Designing a minibinder against ribosomal protein bS16

The starting design was a 74-residue helical minibinder that could not be placed with any certainty on its target, the small ribosomal subunit protein bS16 from Chlamydiota. Every structure and outcome described here came from computational prediction, and nothing was measured at the bench.

Target sequence: MALKIRLRQHGRTNRSFFRLVVTDARSPRDGKYVEALGWYNPVEAEDDKKLFFKADRIQHWLNLGAELTESAASLIKKTSPEIIRAQTEKKLNSLAKAATKRKKKD

Starting binder: SRNERIERRIRRVIRRMKRILAENTPEAEEELIAKTFEVIDLFDEADKDYQPRLYPLVQESKAIFYELREIRAQ

Folding the sequences together gives this model.
């Protein structure tokens, strides 16, 4: 599994902003990403202008098996909580299936 | 300098974004999203010490996008 949806910091301490991006975990770190999915500006005073995420593109990459980092999931939950709920259920089902498989091999 | 060339490119993109906002075609929102990402990519190419001078331009690009959304929400 090589794809991640993660936040990427830009700027400096008091003027930081972030992009939500899909990256290949095996790719070089120097800024290459597969797709930009939105932005997060924590210093923006108006809450409705802090976040812009392309929900359809996030769902697309999750359907292809991309993993969310914890920080990305937290922000996506603010705009599209249904996406995060589905991912949590998918993860729990996967863990249950893996646990059943390990018991069978015992 | 390389940083000054990056700044000029960002300003050119912003001028195009203002025209996109004024034209307000059906494609404007997607075009402004793409242009905002282009500005952010250019910002990221600049030296870290130069980036504070470019930060307001990044914010201006986002403001243009949000202005379109406000116009359309009415």
């Amino acid at each position: 599994m090589a794809l991640k949806i993660r936040l990427r910091q830009h700027g400096r301490t008091n003027r930081s902003f972030f992009r939500l991006v899909v990256t290949d975990a095996r790719s070089p770190r120097d800024g290459k990403y597969v797709e930009a999915l939105g932005w997060y500006n924590p210093v923006e005073a108006e809450d409705d202008k802090k976040l812009f995420f392309k929900a359809d593109r996030i769902q697309h990459w999750l359907n292809l098996g991309a993993e969310l980092t914890e920080s990305a999931a937290s922000l996506i939950k603010k705009t599209s909580p249904e996406i995060i709920r589905a991912q949590t259920e998918k993860k729990l089902n996967s863990l249950a299936k893996a646990a059943t498989k390990r018991k069978k091999k015992d | 300098s390389r940083n000054e060339r990056i700044e000029r490119r960002i300003r050119r993109v912003i001028r195009r974004m203002k025209r996109i906002l004024a034209e307000n075609t059906p494609e404007a929102e997607e075009e402004l999203i793409a242009k905002t990402f282009e500005v952010i990519d250019l910002f990221d190419e600049a030296d870290k010490d130069y980036q504070p001078r470019l930060y307001p331009l990044v914010q201006e690009s986002k403001a243009i996008f949000y202005e379109l959304r406000e116009i359309r929400a009415q």

Each step made one mutation in the parent, meaning the best binder up to that point, and was compared with it.

The first step, T36W in helix 2 of the binder, ranked worse. Neither the small threonine nor the bulky tryptophan gave a trustworthy binding mode, so there were no contacts to explain the result.

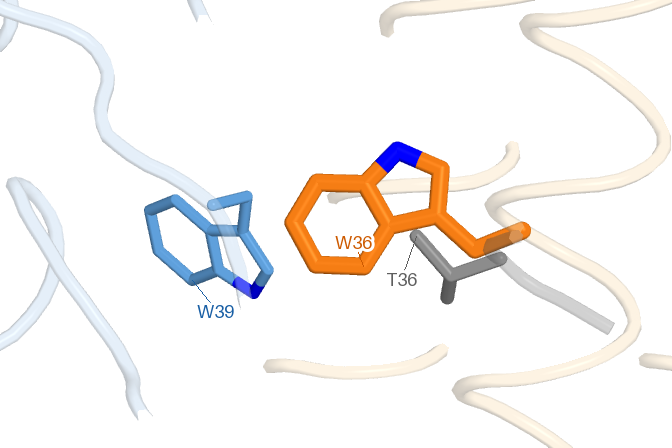
T36W near target W39, with the old side chain in gray, the new one in orange and the target in blue. These views use one predicted model apiece and draw its polar contacts as dashes; some don't hold up in repeat predictions, and the text doesn't count them.

D41F, further along helix 2, also ranked worse. Trading a carboxylate for an aromatic ring left the binder's placement uncertain, and the starting design remained the parent.

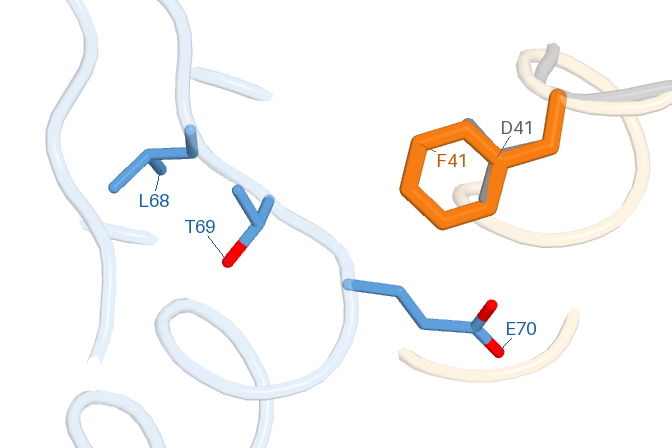
D41F with target L68, T69 and E70, the old binder superimposed on the new pose.

P52D, in helix 3, ranked far better and became the parent. The binder now took up a defined position, with D52 lying against target R12 and forming a salt bridge to it. Aspartate complements arginine's positive charge, and replacing proline also frees the backbone, so either effect may have contributed.

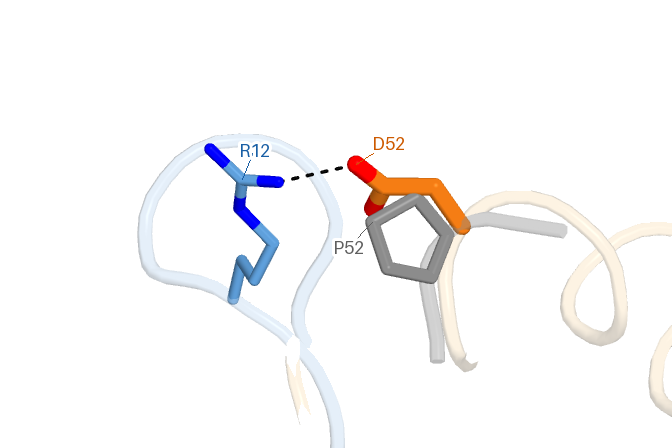
P52D beside target R12.

F65Y, later in helix 3, was expected to reduce affinity and was dropped. Both rings rested on target W39 and F52, and binder D49 even gained a salt bridge to target R12. The contacts gave no clear reason for the decline.

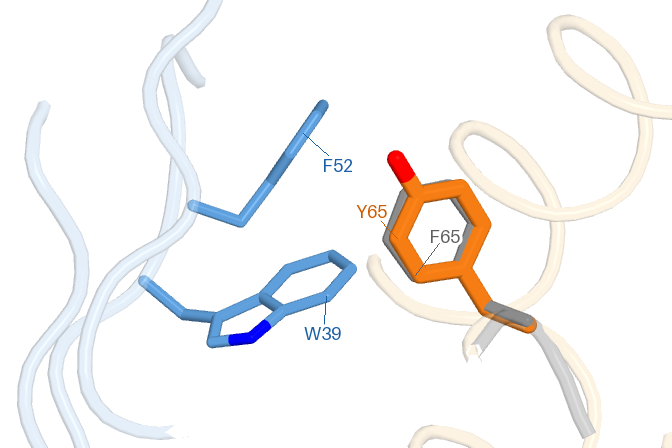
F65Y with target W39 and F52.

With F37E in helix 2, the design ranked better, and the mutation was carried forward. Phenylalanine had covered target R19, A36, G38 and W39. Glutamate still touched A36, while making a backbone hydrogen bond with R19 and a salt bridge with target K54. Binder Y55 also settled against target S16.

In exchange, binder E30 and D44 lost their respective salt bridges to target K54 and R19, and binder I40 left target H10. An acid may have suited this patch, flanked by basic residues, better than a ring did, although the wider rearrangement made the cause hard to isolate.

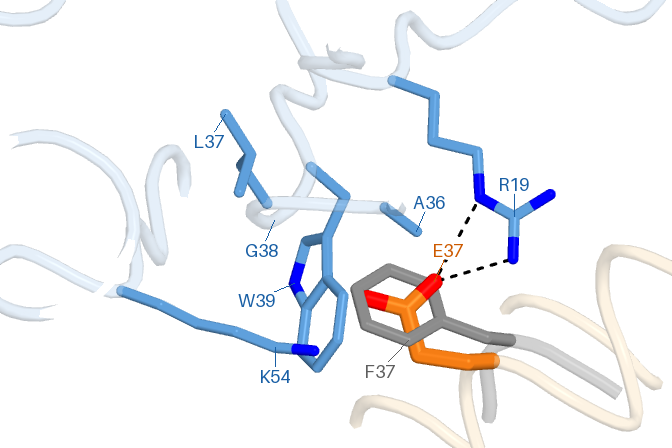
F37E among target R19, A36, G38, W39 and K54.

K62N in helix 3 ranked worse than this new parent. The long lysine had lain against target W39, whereas asparagine only grazed W39 and N41, and binder Y55 slipped off target S16. The short polar side chain probably lacked the hydrocarbon surface needed to cover the tryptophan.

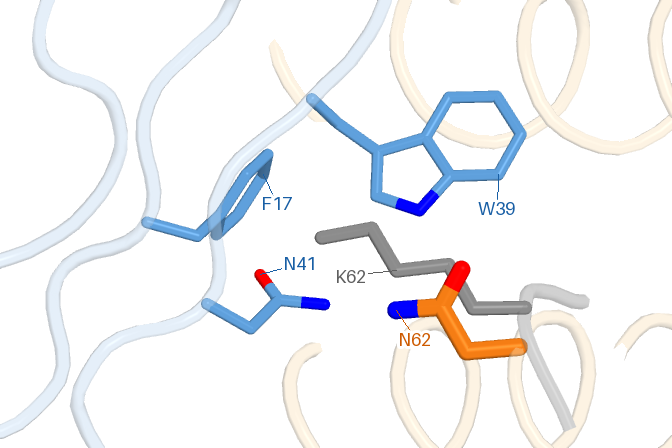
K62N near target F17, W39 and N41.

K62L left the ranking about where it was, so lysine stayed. Leucine preserved the packing with target W39 and reached N41, while binder I33 gained contact with W39 and binder Q59 hydrogen-bonded to N41. The positive charge seemed dispensable, but the added contacts brought no clear benefit.

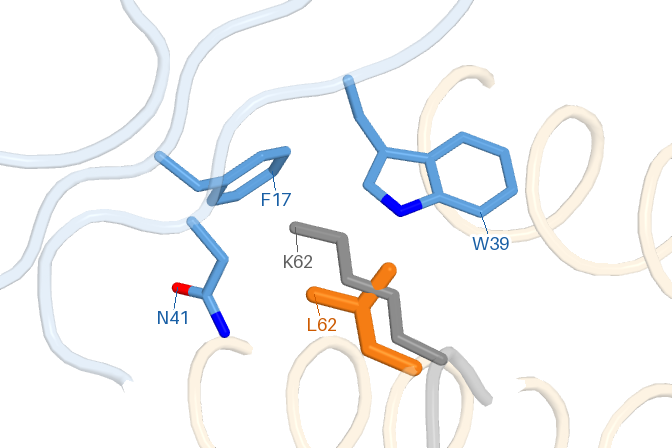
K62L near target F17, W39 and N41.

Back in helix 2, D41Q was expected to reduce affinity sharply. The aspartate had made a salt bridge to target R19 and a hydrogen bond to target Y33. Glutamine held no lasting contact, and the backbone hydrogen bond between binder E37 and R19 disappeared too. A longer, neutral amide apparently could not stand in for the carboxylate, and D41 was retained.

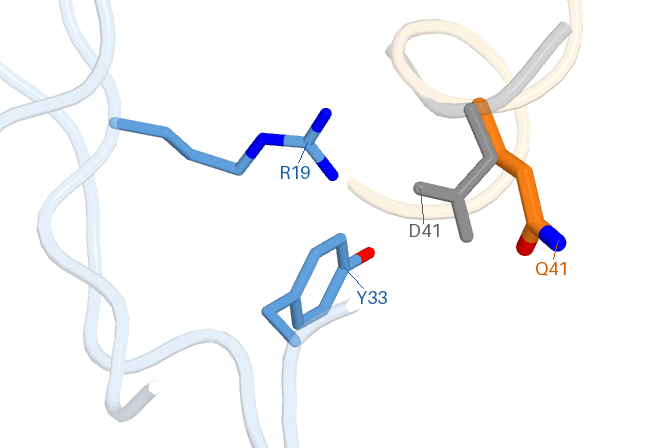
D41Q with target R19 and Y33.

I33W, also in helix 2, ranked worse. Isoleucine had touched only target F52, while tryptophan spread over target A36 through W39, F52 and K54. Some packing was gained elsewhere, but binder E37 lost its salt bridge to K54 and binder D52 no longer lay against target R12. The large ring may have disturbed interactions worth more than those it added.

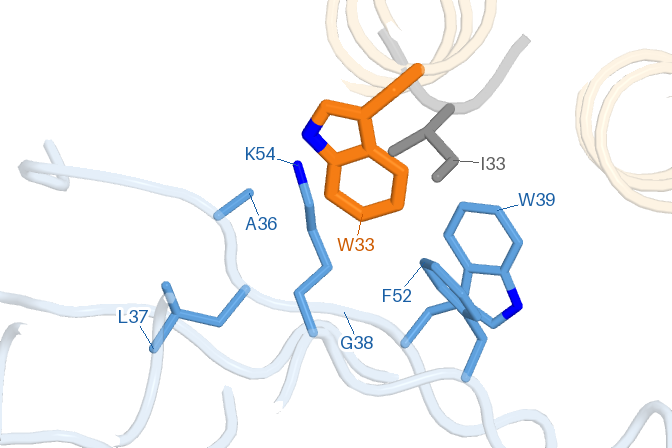
I33W alongside target A36 through W39, F52 and K54.

K62F was expected to enhance affinity and joined P52D and F37E in the parent. Where lysine had met only target W39, phenylalanine fitted against F17, W39 and N41. Binder I33 picked up W39, Q59 hydrogen-bonded to N41, and Y55 hydrogen-bonded to the backbone of target S16.

Leucine had produced the same I33 and Q59 contacts without improving the ranking. That suggested the advantage lay in a ring able to span both target aromatics, F17 and W39, perhaps helped by the new Y55 bond.

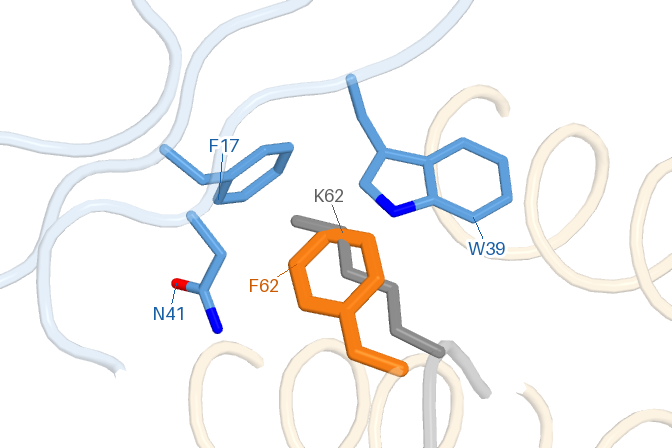
K62F near target F17, W39 and N41.

Y55E in helix 3 gave a design that ranked worse. Tyrosine had stretched along target R15, S16 and F17 and bonded to the S16 backbone. Glutamate scarcely reached R15 or F17, and binder D52 lost a backbone hydrogen bond with R15. Even beside an arginine, charge seemed a poor trade for the ring's packing and hydrogen bond.

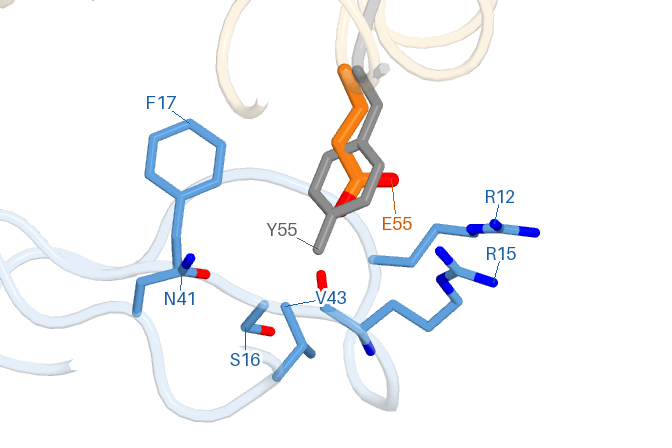
Y55E with target residues including R15, S16 and F17.

I33W, repeated on the parent carrying F62, again ranked worse. Tryptophan added target L37, G38 and K54 to isoleucine's contacts with W39 and F52, and binder R69 reached F52. However, binder E37 again lost its salt bridge to K54, and binder Y66 lost its hydrogen bond to W39. The same bridge breaking in both backgrounds suggested that tryptophan crowded that pair.

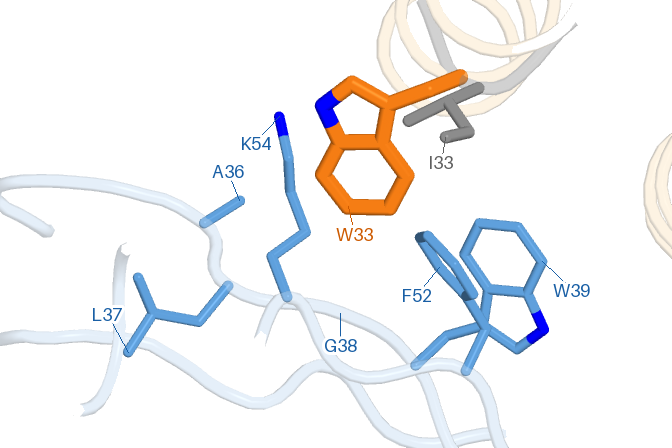
I33W with target A36 through W39, F52 and K54.

T36V made no appreciable difference to the ranking and was not kept. Threonine and valine have similar shapes, and both leaned on target W39, so the hydroxyl probably contributed little.

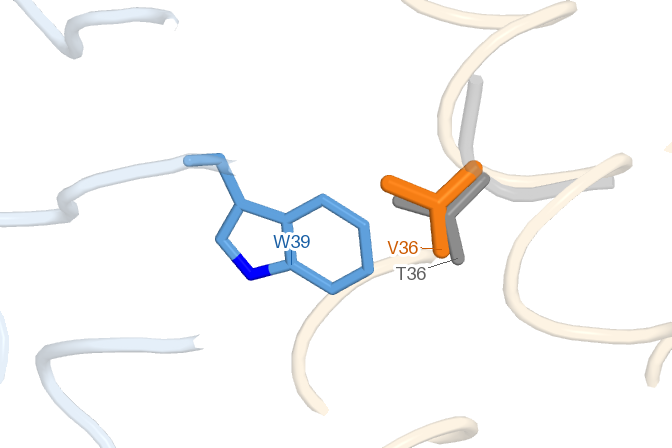
T36V beside target W39.

The E37D variant ranked about level with the parent. In that parent, glutamate's only steady contact was the salt bridge to target K54. Aspartate kept it and added a salt bridge and a backbone hydrogen bond with target R19. Either acid seemed to serve, and E37 stayed.

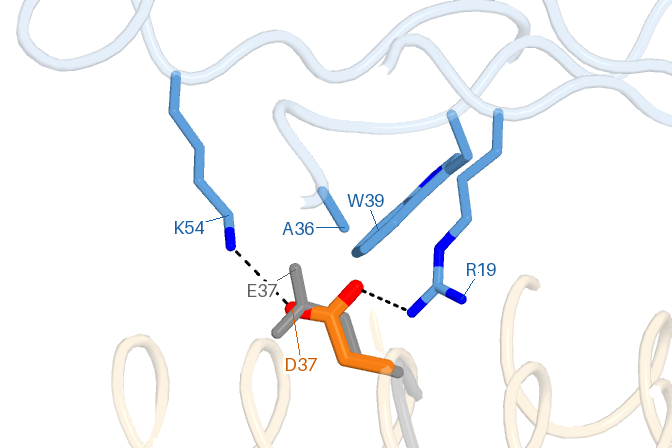
E37D among target R19, A36, W39 and K54.

Predicted affinity was essentially unchanged by P56D in helix 3. Proline had only brushed target R15, and aspartate formed a salt bridge with it. Meanwhile binder I33 lost contact with target W39, and binder Y55 lost its bond to the target S16 backbone. The gain and losses may have cancelled, and the mutation was left behind.

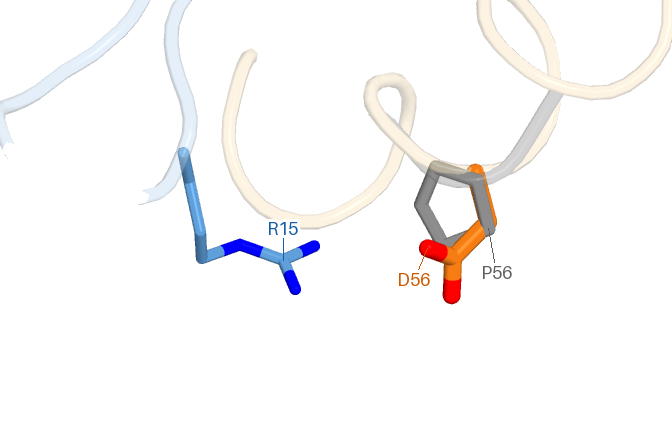
P56D beside target R15.

Q59N, one turn further along, ranked worse. Glutamine had hydrogen-bonded to target N41, which asparagine hardly touched, and binder Y55 lost both its packing and its hydrogen bond with target S16. Since the two amides differ by just one methylene, reach was the likely issue.

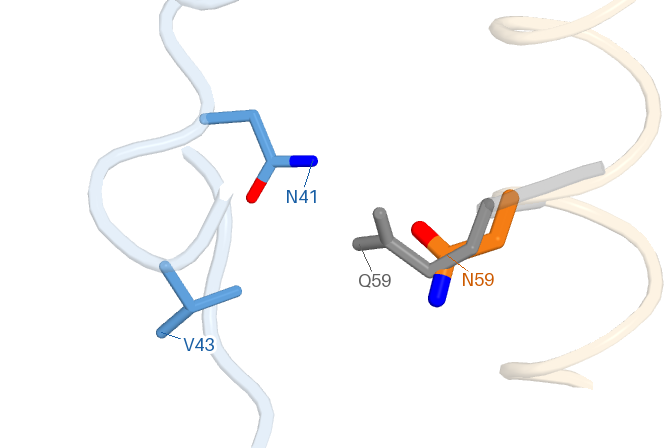
Q59N with target N41 and V43.

The charge reversal D52K ranked far worse. Aspartate had provided packing and a salt bridge with target R12, plus a backbone hydrogen bond with target R15, while lysine made only glancing contact with R12. Further along the helix, binder Y66 lost its hydrogen bonds to target W39 and the L51 backbone and gained contact with target K50. Repulsion from the arginines was a plausible cause, which suggested that P52D had done more than remove a proline.

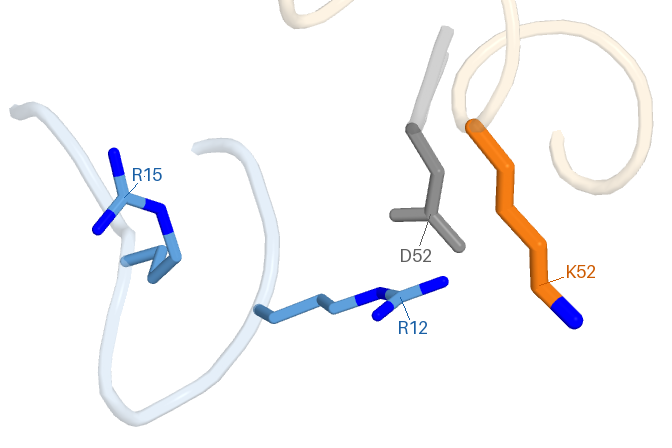
D52K with target R12 and R15.

E70Q, near the end of helix 3, ranked much the same and was not adopted. Glutamate had formed a salt bridge with target K49 while sitting close to the like-charged target E46. Glutamine kept only the packing against K49, so it probably removed an attraction and a repulsion of similar weight.

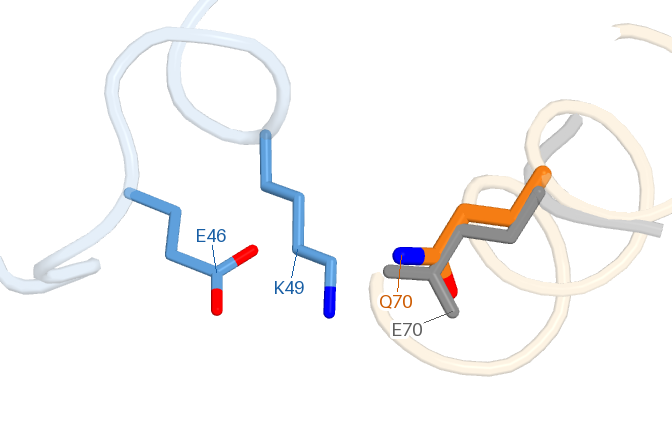
E70Q with target E46 and K49.

F65Y, tried again on the updated parent, was neutral in the ranking, and phenylalanine stayed. As before, either ring sat against target W39 and F52, with no new bond from the hydroxyl. The contacts did not reveal why tyrosine was tolerated this time.

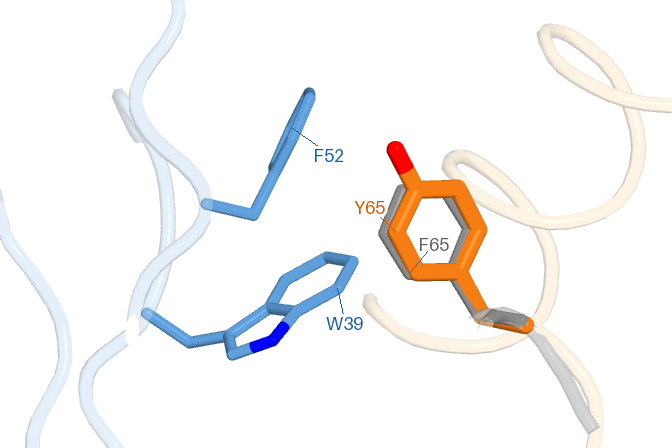
F65Y beside target W39 and F52.

The best design overall carried P52D, F37E and K62F. It ranked far better than the start, and its interface was predicted with confidence.

Final binder: SRNERIERRIRRVIRRMKRILAENTPEAEEELIAKTEEVIDLFDEADKDYQDRLYPLVQESFAIFYELREIRAQ

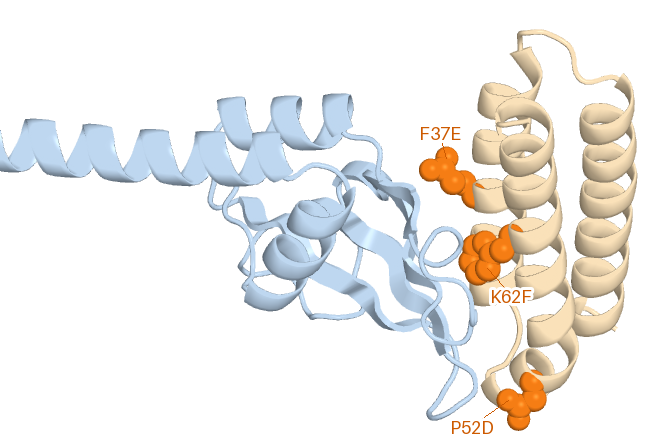
The final complex, with the target in pale blue, the binder in pale orange and the side chains changed by F37E, P52D and K62F as orange spheres.

For this target, the predictions favored acids on helices 2 and 3 facing its basic residues: binder D52 at target R12, D41 at R19, and either glutamate or aspartate at position 37 for K54. They also favored covering the target's aromatic surface, with binder F62 spanning F17 and W39, I33 and F65 on W39 and F52, and a compact threonine or valine at 36. Binder Y55 supplied a ring and a hydrogen bond at target S16, and Q59 had the length to reach target N41. Binder I40, F43 and V58 also packed around target F17, and binder D44 and Y66 added hydrogen bonds, though these positions were never varied.

The predictions most strongly disfavored reversing the charge at binder position 52 or losing the acid at 41. They also went against tryptophan at 33, asparagine at 59 or 62, and glutamate in place of the ring at 55. Extra contacts alone were not enough, so a new salt bridge or a larger side chain was best weighed against what the rest of the interface gave up.